The target was a PadR family transcriptional regulator from a Gemmatimonadota bacterium.

Target sequence: MADAYHIGEFEQLVLLASLRLEETAYGIEIRRVLQEEGQRSVSRGALYKTLDRLCDKHMLEWEVSDSTPERGGLPRRRFRVTPDGVTALRRSKQTLARLWDGLEEVLG

Starting binder sequence: MKKKYYYYEEDYEEDDEEEEREELKDELFEIADILRAYLRKKGGNEALIKKIKEVKKSLMNGDYYSDEDYRDLRITLRIFKSELRKYIAQ

Backbone model:
Amino acid sequence: MADAYHIGEFEQLVLLASLRLEETAYGIEIRRVLQEEGQRSVSRGALYKTLDRLCDKHMLEWEVSDSTPERGGLPRRRFRVTPDGVTALRRSKQTLARLWDGLEEVLG
Amino acid sequence: MKKKYYYYEEDYEEDDEEEEREELKDELFEIADILRAYLRKKGGNEALIKKIKEVKKSLMNGDYYSDEDYRDLRITLRIFKSELRKYIAQ
């Protein structure tokens, strides 16, 4: 069903941050990008919940990264946006574009 | 001449403790998920999987944690790390 691709605003931001980070999309980096480039405070609990929800929706996935001695020998989760996640983002962008159409004089 | 009395409050021990507690929760969540992934590959150990689920749910809900709760979280993190290290042999 088409509504299976619905995502909220914060979910969109998390997916976008993950895409921007590519091979470095660790949770701490996702939060950093959201706070620095999104210019907003990001609750850790909200991020955990959103990451988990996006994984449950199959829009995001993660793998265990290799450990390195420099990192204390423990691995990290590295996130990746799935094709369904890309589709969800694309649909959200298209909806916004349709509604923005003709409003450039007010919104720029 | 006016004395400079600005104490370093932003860098004081209170900020360090709050940051440590936030880092603890971040690390606990991440280690719990990684450990669960290894446990699912091996099968079994349902008690540990249940504990992981409980901890993750609490962290996601943003539950209030007392000083005693933080002590318990530190113990839990130590246990999860110990279990995880059994799977990361190199």

All structures and binding outcomes described here were predicted by a computational model, and none was measured in an experiment.

The first step applied Phe29Asp+Glu30Asp to the starting binder, and predicted affinity fell sharply. In the parent, these neighbours on helix 1 both touched the target: Phe29 lay against Tyr48 and Arg77, while Glu30 rested on Arg76 and Arg77 and hydrogen-bonded to the Arg77 backbone. The mutant could not be placed on the target with confidence. Losing an aromatic ring and shortening an acidic side chain could each have been costly, but their effects could not be separated. The starting design remained the parent.

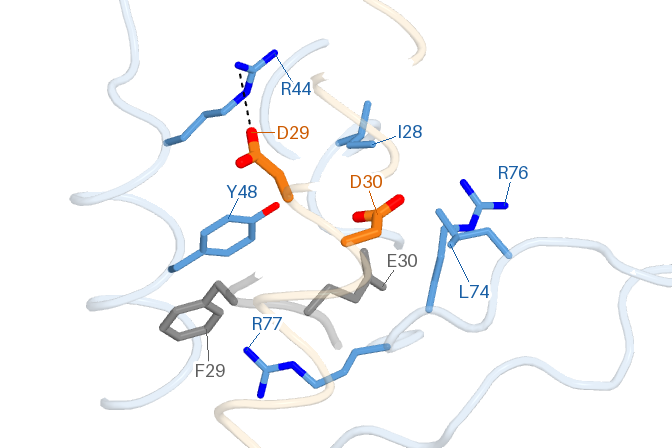
Phe29Asp+Glu30Asp, with old side chains in gray, new ones in orange and target residues, including Tyr48, Arg76 and Arg77, in blue. Throughout, dashed lines are the polar contacts of just the one model drawn; the text counts only contacts that most of the models share.

Glu30Ala+Lys81Asn was predicted to diminish binding greatly and was discarded. Alanine removed most of the side chain that had lain along the target's Arg76 and Arg77, and asparagine shortened a helix 3 residue that had touched the target's Leu74. Both glutamate and lysine can pack through the hydrocarbon stems beneath their charges, so lost reach was a possible cause, although no reliable bound structure emerged to show it.

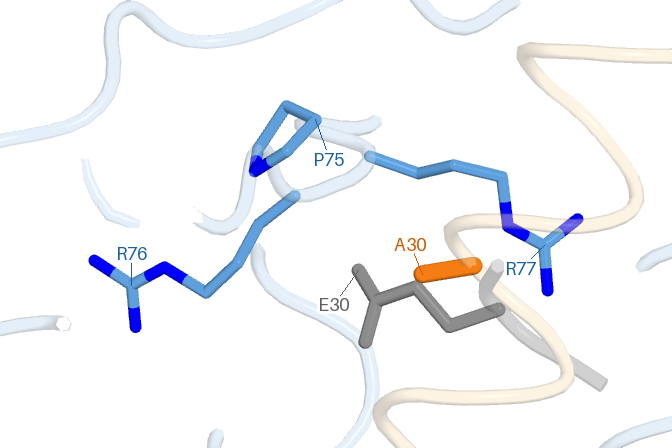
Glu30Ala beside target residues Pro75, Arg76 and Arg77.

With Lys2Asn+Asp33Ser, predicted affinity rose substantially. Binder position 2, in a loop, had no lasting contact with the target before or after. Asp33, on helix 1, had formed a salt bridge with the target's Arg77, but it also sat close to the negative charge of the target's Asp52. Serine stayed against Arg77 without that repulsion, while the binder's Glu30 lost its contact with Arg76. Relieving the charge conflict probably outweighed the lost salt bridge, though Asp33Ser was not tested alone. The double mutant became the parent.

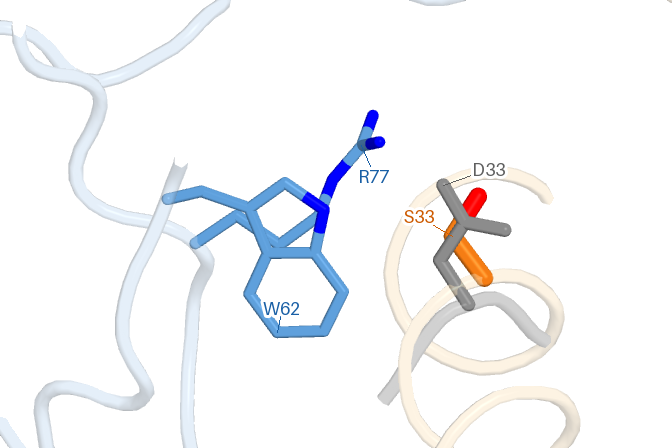
Asp33Ser with the target's Trp62 and Arg77.

The next step, Glu30Met+Met60Leu, brought a large fall in predicted affinity. In the new parent, Glu30 held the target's Arg77 through packing, a salt bridge and a hydrogen bond to its backbone, and Met60 on helix 2 leaned on the target's Tyr48 and Lys49. Methionine offers length like glutamate's but no carboxylate, which may explain why no dependable binding arrangement was found. The branched leucine at position 60 could also have contributed, and neither mutation was kept.

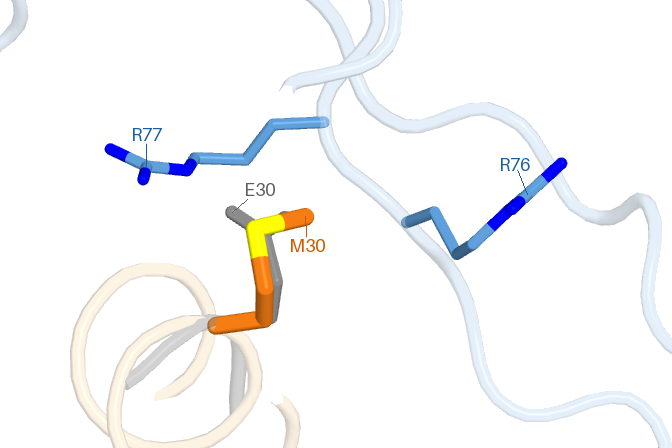
Glu30Met, laid onto the parent's pose, near the target's Arg76 and Arg77.

Phe29Arg+Arg85Leu was predicted to diminish binding severely. The parent's Phe29 had rested on the target's Tyr48, and Arg85 on helix 3 had rested on the target's Leu74. The mutant's position was too uncertain for its contacts to be read. One plausible difficulty was that Arg29 replaced a nonpolar ring with a positive charge near the target's own arginines, but the helix 3 mutation might have shared the blame. The parent was retained.

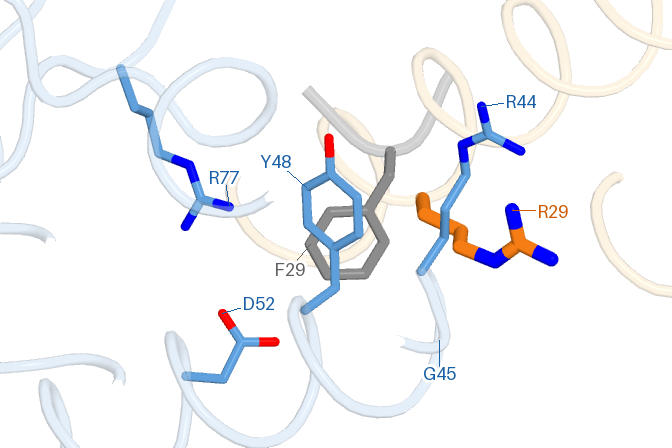
Phe29Arg among the target's Arg44, Tyr48, Asp52 and Arg77.

When Ile31Trp was tried alone, predicted affinity fell. Isoleucine at this helix 1 position had touched the target's Leu74, and tryptophan reached both Leu74 and Pro75. The binder's Glu27 also gained contact with Leu74, but Lys81 and Arg85 on helix 3 lost theirs. The bulky indole seemed to have won its extra contact by crowding out helix 3, an example of why a larger side chain has to be judged together with its neighbours. The mutation was dropped.

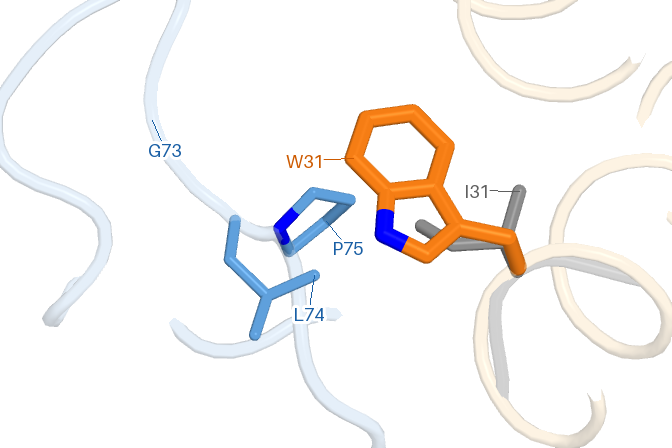
Ile31Trp next to the target's Gly73, Leu74 and Pro75.

Glu30Tyr+Met60Lys sent predicted affinity steeply down and was not carried forward. No trustworthy complex was obtained, so any explanation rested on the parent's contacts. Tyrosine could not reproduce the salt bridge from Glu30 to the target's Arg77, and lysine put a positive charge where Met60 had lain against the target's Tyr48 and positively charged Lys49. Either change might have unsettled the interface.

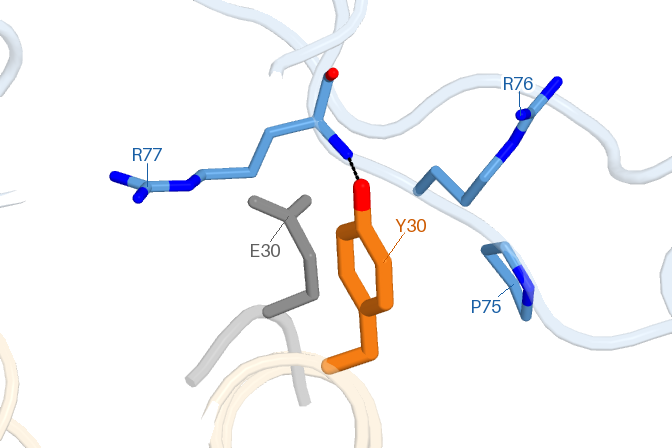
Glu30Tyr with target residues Pro75, Arg76 and Arg77.

The single mutation Phe29Gly was predicted to diminish binding drastically. It deleted the ring that had covered the target's Tyr48 and left the binder without a well-defined placement. Glycine offers no side chain for packing and also tends to destabilize helices, so the damage may have involved both the contact and helix 1 itself. Phe29 stayed.

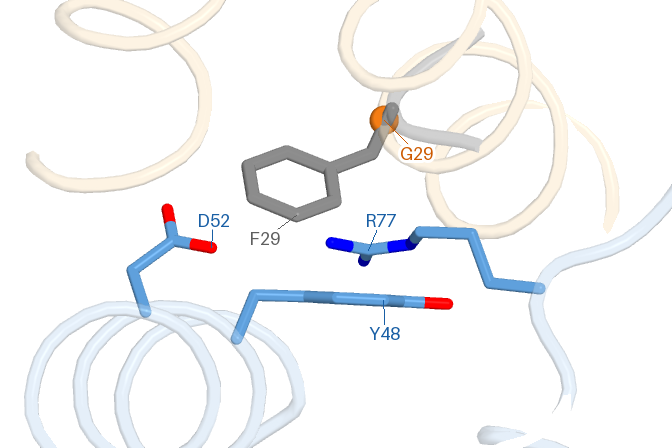
Phe29Gly near the target's Tyr48, Asp52 and Arg77.

Phe29Leu, at the same position, left predicted affinity about level with the parent's. Leucine kept the contact with the target's Tyr48 and added one with Arg44. Among the adjustments around it, the binder's Glu30 took over from Asp26 in hydrogen-bonding to Tyr48, and its Lys25 came near the like charge of Arg44. Set beside the glycine result, this suggested that position 29 needed hydrophobic bulk but not necessarily an aromatic ring. With no gain, the parent was unchanged.

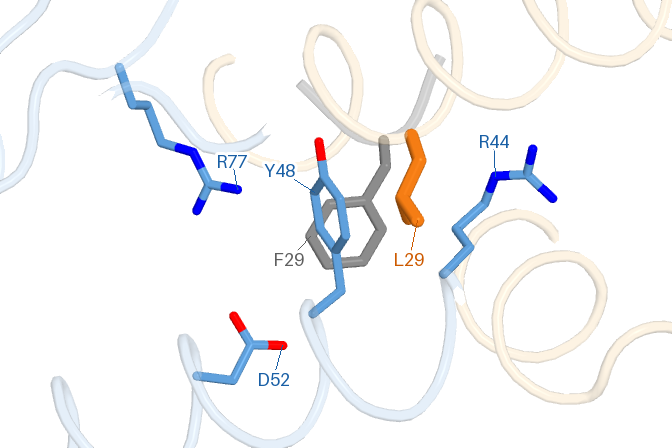
Phe29Leu with the target's Arg44, Tyr48, Asp52 and Arg77.

Ala37Pro+Lys81Gln made little difference to predicted binding and was not adopted. Proline on helix 1 sat against the target's Trp62 as alanine had, a notable tolerance for a residue that often disrupts helices. Gln81 only grazed the target's Leu74, and the binder's Ile31 and Arg85 lost contact with it too. Some packing around Leu74 therefore appeared dispensable, so its loss was probably not the whole explanation for the Ile31Trp result.

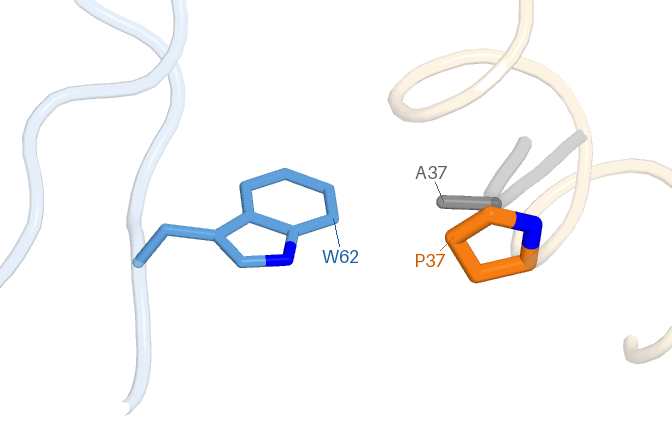
Ala37Pro beside the target's Trp62.

After Asp26Asn+Lys56Tyr, predicted affinity fell a long way. Asp26 on helix 1 had made a salt bridge with the target's Arg44 and a hydrogen bond with Tyr48, while Lys56 on helix 2 had paired with the target's Asp52. In the mutant the binder shifted, so that Asn26 merely brushed the target's Ile28, Arg44 and Tyr48, and Tyr56 found no stable partner. The binder's Lys25 also approached the positive Arg44. Removing both charge pairs together may have let the binder slip, but neither mutation could be singled out, and both were rejected.

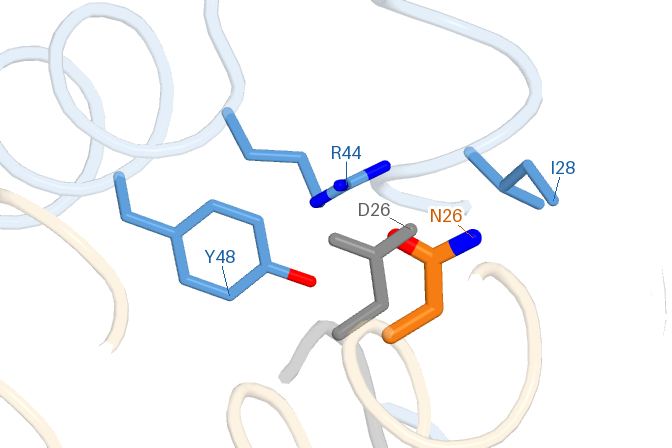
Asp26Asn with target residues Ile28, Arg44 and Tyr48.

Glu27Gln+Glu30Ser was predicted to diminish binding, so the parent stood. On helix 1, Glu27 had made only glancing contact with the target's Arg71, and glutamine settled against Leu74 instead. Ser30 preserved the hydrogen bond to the backbone of the target's Arg77 but gave up the packing and the salt bridge. Although the two mutations were not separated, the result suggested that this hydrogen bond was only part of what glutamate supplied.

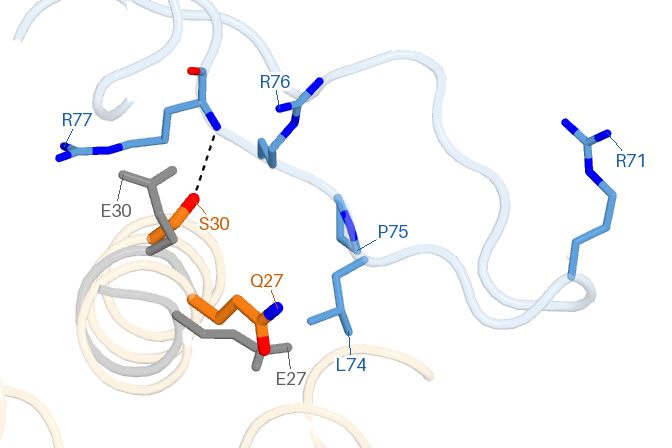
Glu27Gln+Glu30Ser near the target's Arg71, Leu74 and Arg77.

Glu22Asp+Met60Gln was predicted to boost binding. On helix 1, the shorter Asp22 maintained both the packing and the salt bridge with the target's Arg44. On helix 2, Gln60 still lay against the target's Tyr48 and Lys49 and added a hydrogen bond to Asp52. Glutamine is about as long as methionine but ends in a polar amide, which likely suited this partly charged patch, though Asp22 may also have helped. Both mutations passed into the new parent.

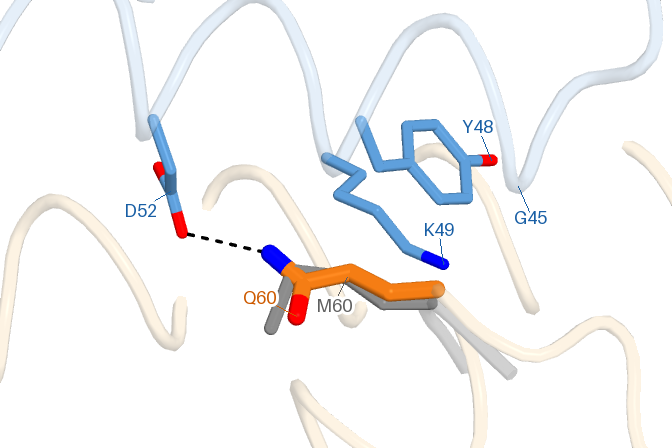
Met60Gln with the target's Gly45, Tyr48, Lys49 and Asp52.

Glu30Ile followed, and predicted affinity fell heavily. A branched, nonpolar side chain could replace neither the salt bridge to the target's Arg77 nor the hydrogen bond to its backbone, and the mutant had no convincing bound position. This step changed Glu30 alone, making it the clearest evidence that the glutamate mattered, in line with every paired mutation that had removed it. Glu30 was kept.

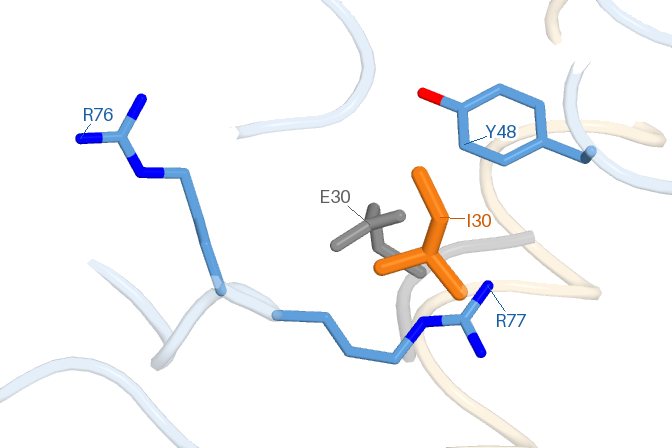
Glu30Ile near the target's Tyr48, Arg76 and Arg77.

With Asp26Ala, predicted affinity rose. Alanine gave up the salt bridge to the target's Arg44 and the hydrogen bonding to Tyr48, but nestled against both residues. The binder's Asp22 gained hydrogen bonds to the backbone of the target's Arg44 and Gly45, and its Glu23 came into contact with Arg44. A few contacts elsewhere disappeared, including the salt bridge from binder Lys56 to target Asp52. The small, helix-favoring alanine may have let helix 1 seat more snugly. Since both salt bridges lost with Asp26Asn+Lys56Tyr were absent here too, that earlier fall more likely reflected the residues introduced or the different parent. Ala26 was carried forward.

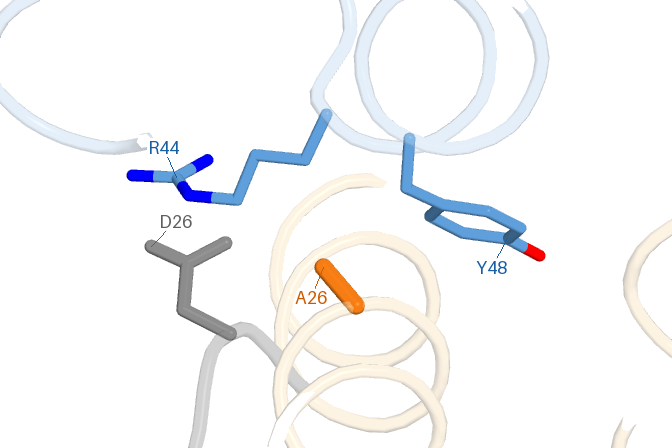
Asp26Ala beside the target's Arg44 and Tyr48.

Tyr38Phe left predicted affinity essentially unchanged. Either ring at this helix 1 position rested on the target's Val64, which suggested that the hydroxyl added little. The binder's Ser33 lost a contact with the target's Trp62 at no evident cost. The parent kept its tyrosine.

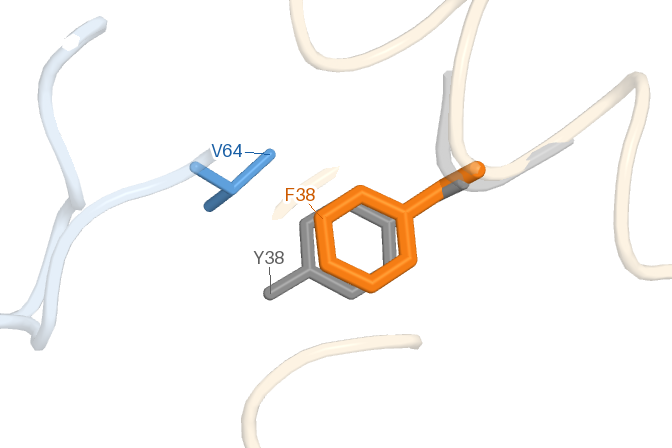
Tyr38Phe next to the target's Val64.

The best design overall carried Lys2Asn+Glu22Asp+Asp26Ala+Asp33Ser+Met60Gln. Its predicted affinity was far above that of the starting binder, and its interface was modelled with confidence.

Final binder sequence: MNKKYYYYEEDYEEDDEEEERDELKAELFEIASILRAYLRKKGGNEALIKKIKEVKKSLQNGDYYSDEDYRDLRITLRIFKSELRKYIAQ

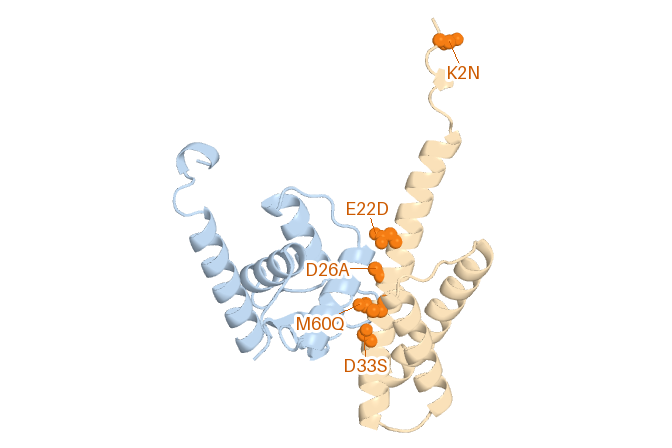
The whole final complex, with the target in pale blue, the binder in pale orange and the side chains that differ from the start as orange spheres.

Taken together, the predictions favored a binder whose helix 1 carried most of the interface, running from the target's Arg44 and Tyr48 past Arg77 to Trp62 and Val64. Binder position 30 did best as glutamate, engaging both the charge and the backbone of Arg77, and position 29 called for a sizeable hydrophobic residue, phenylalanine or leucine, against Tyr48. Small, uncharged side chains were preferred on either side: alanine at 26 and, on the evidence of a paired mutation, serine at 33. An acid at 22 facing Arg44 and a glutamine at 60 facing Lys49 and Asp52 were favored together. Nonpolar packing completed the site, with the binder's Ala37 on Trp62, an aromatic ring at 38 on Val64, Ile34 along the target's Pro75 to Arg77, Leu59 on Tyr48, and Leu84 and Ile88 on Leu74 and Pro75, although binder positions 34, 59, 84 and 88 were never varied.

The predictions argued against replacing the binder's Glu30, putting glycine at 29 or placing tryptophan at 31. Paired mutations also cast doubt on a charge at 29 and on an acid at 33, close to the target's Asp52. Salt bridges were not all worth preserving: predicted binding fell whenever Glu30 was replaced, yet rose in steps that traded the aspartates at 26 and 33 for smaller, neutral residues.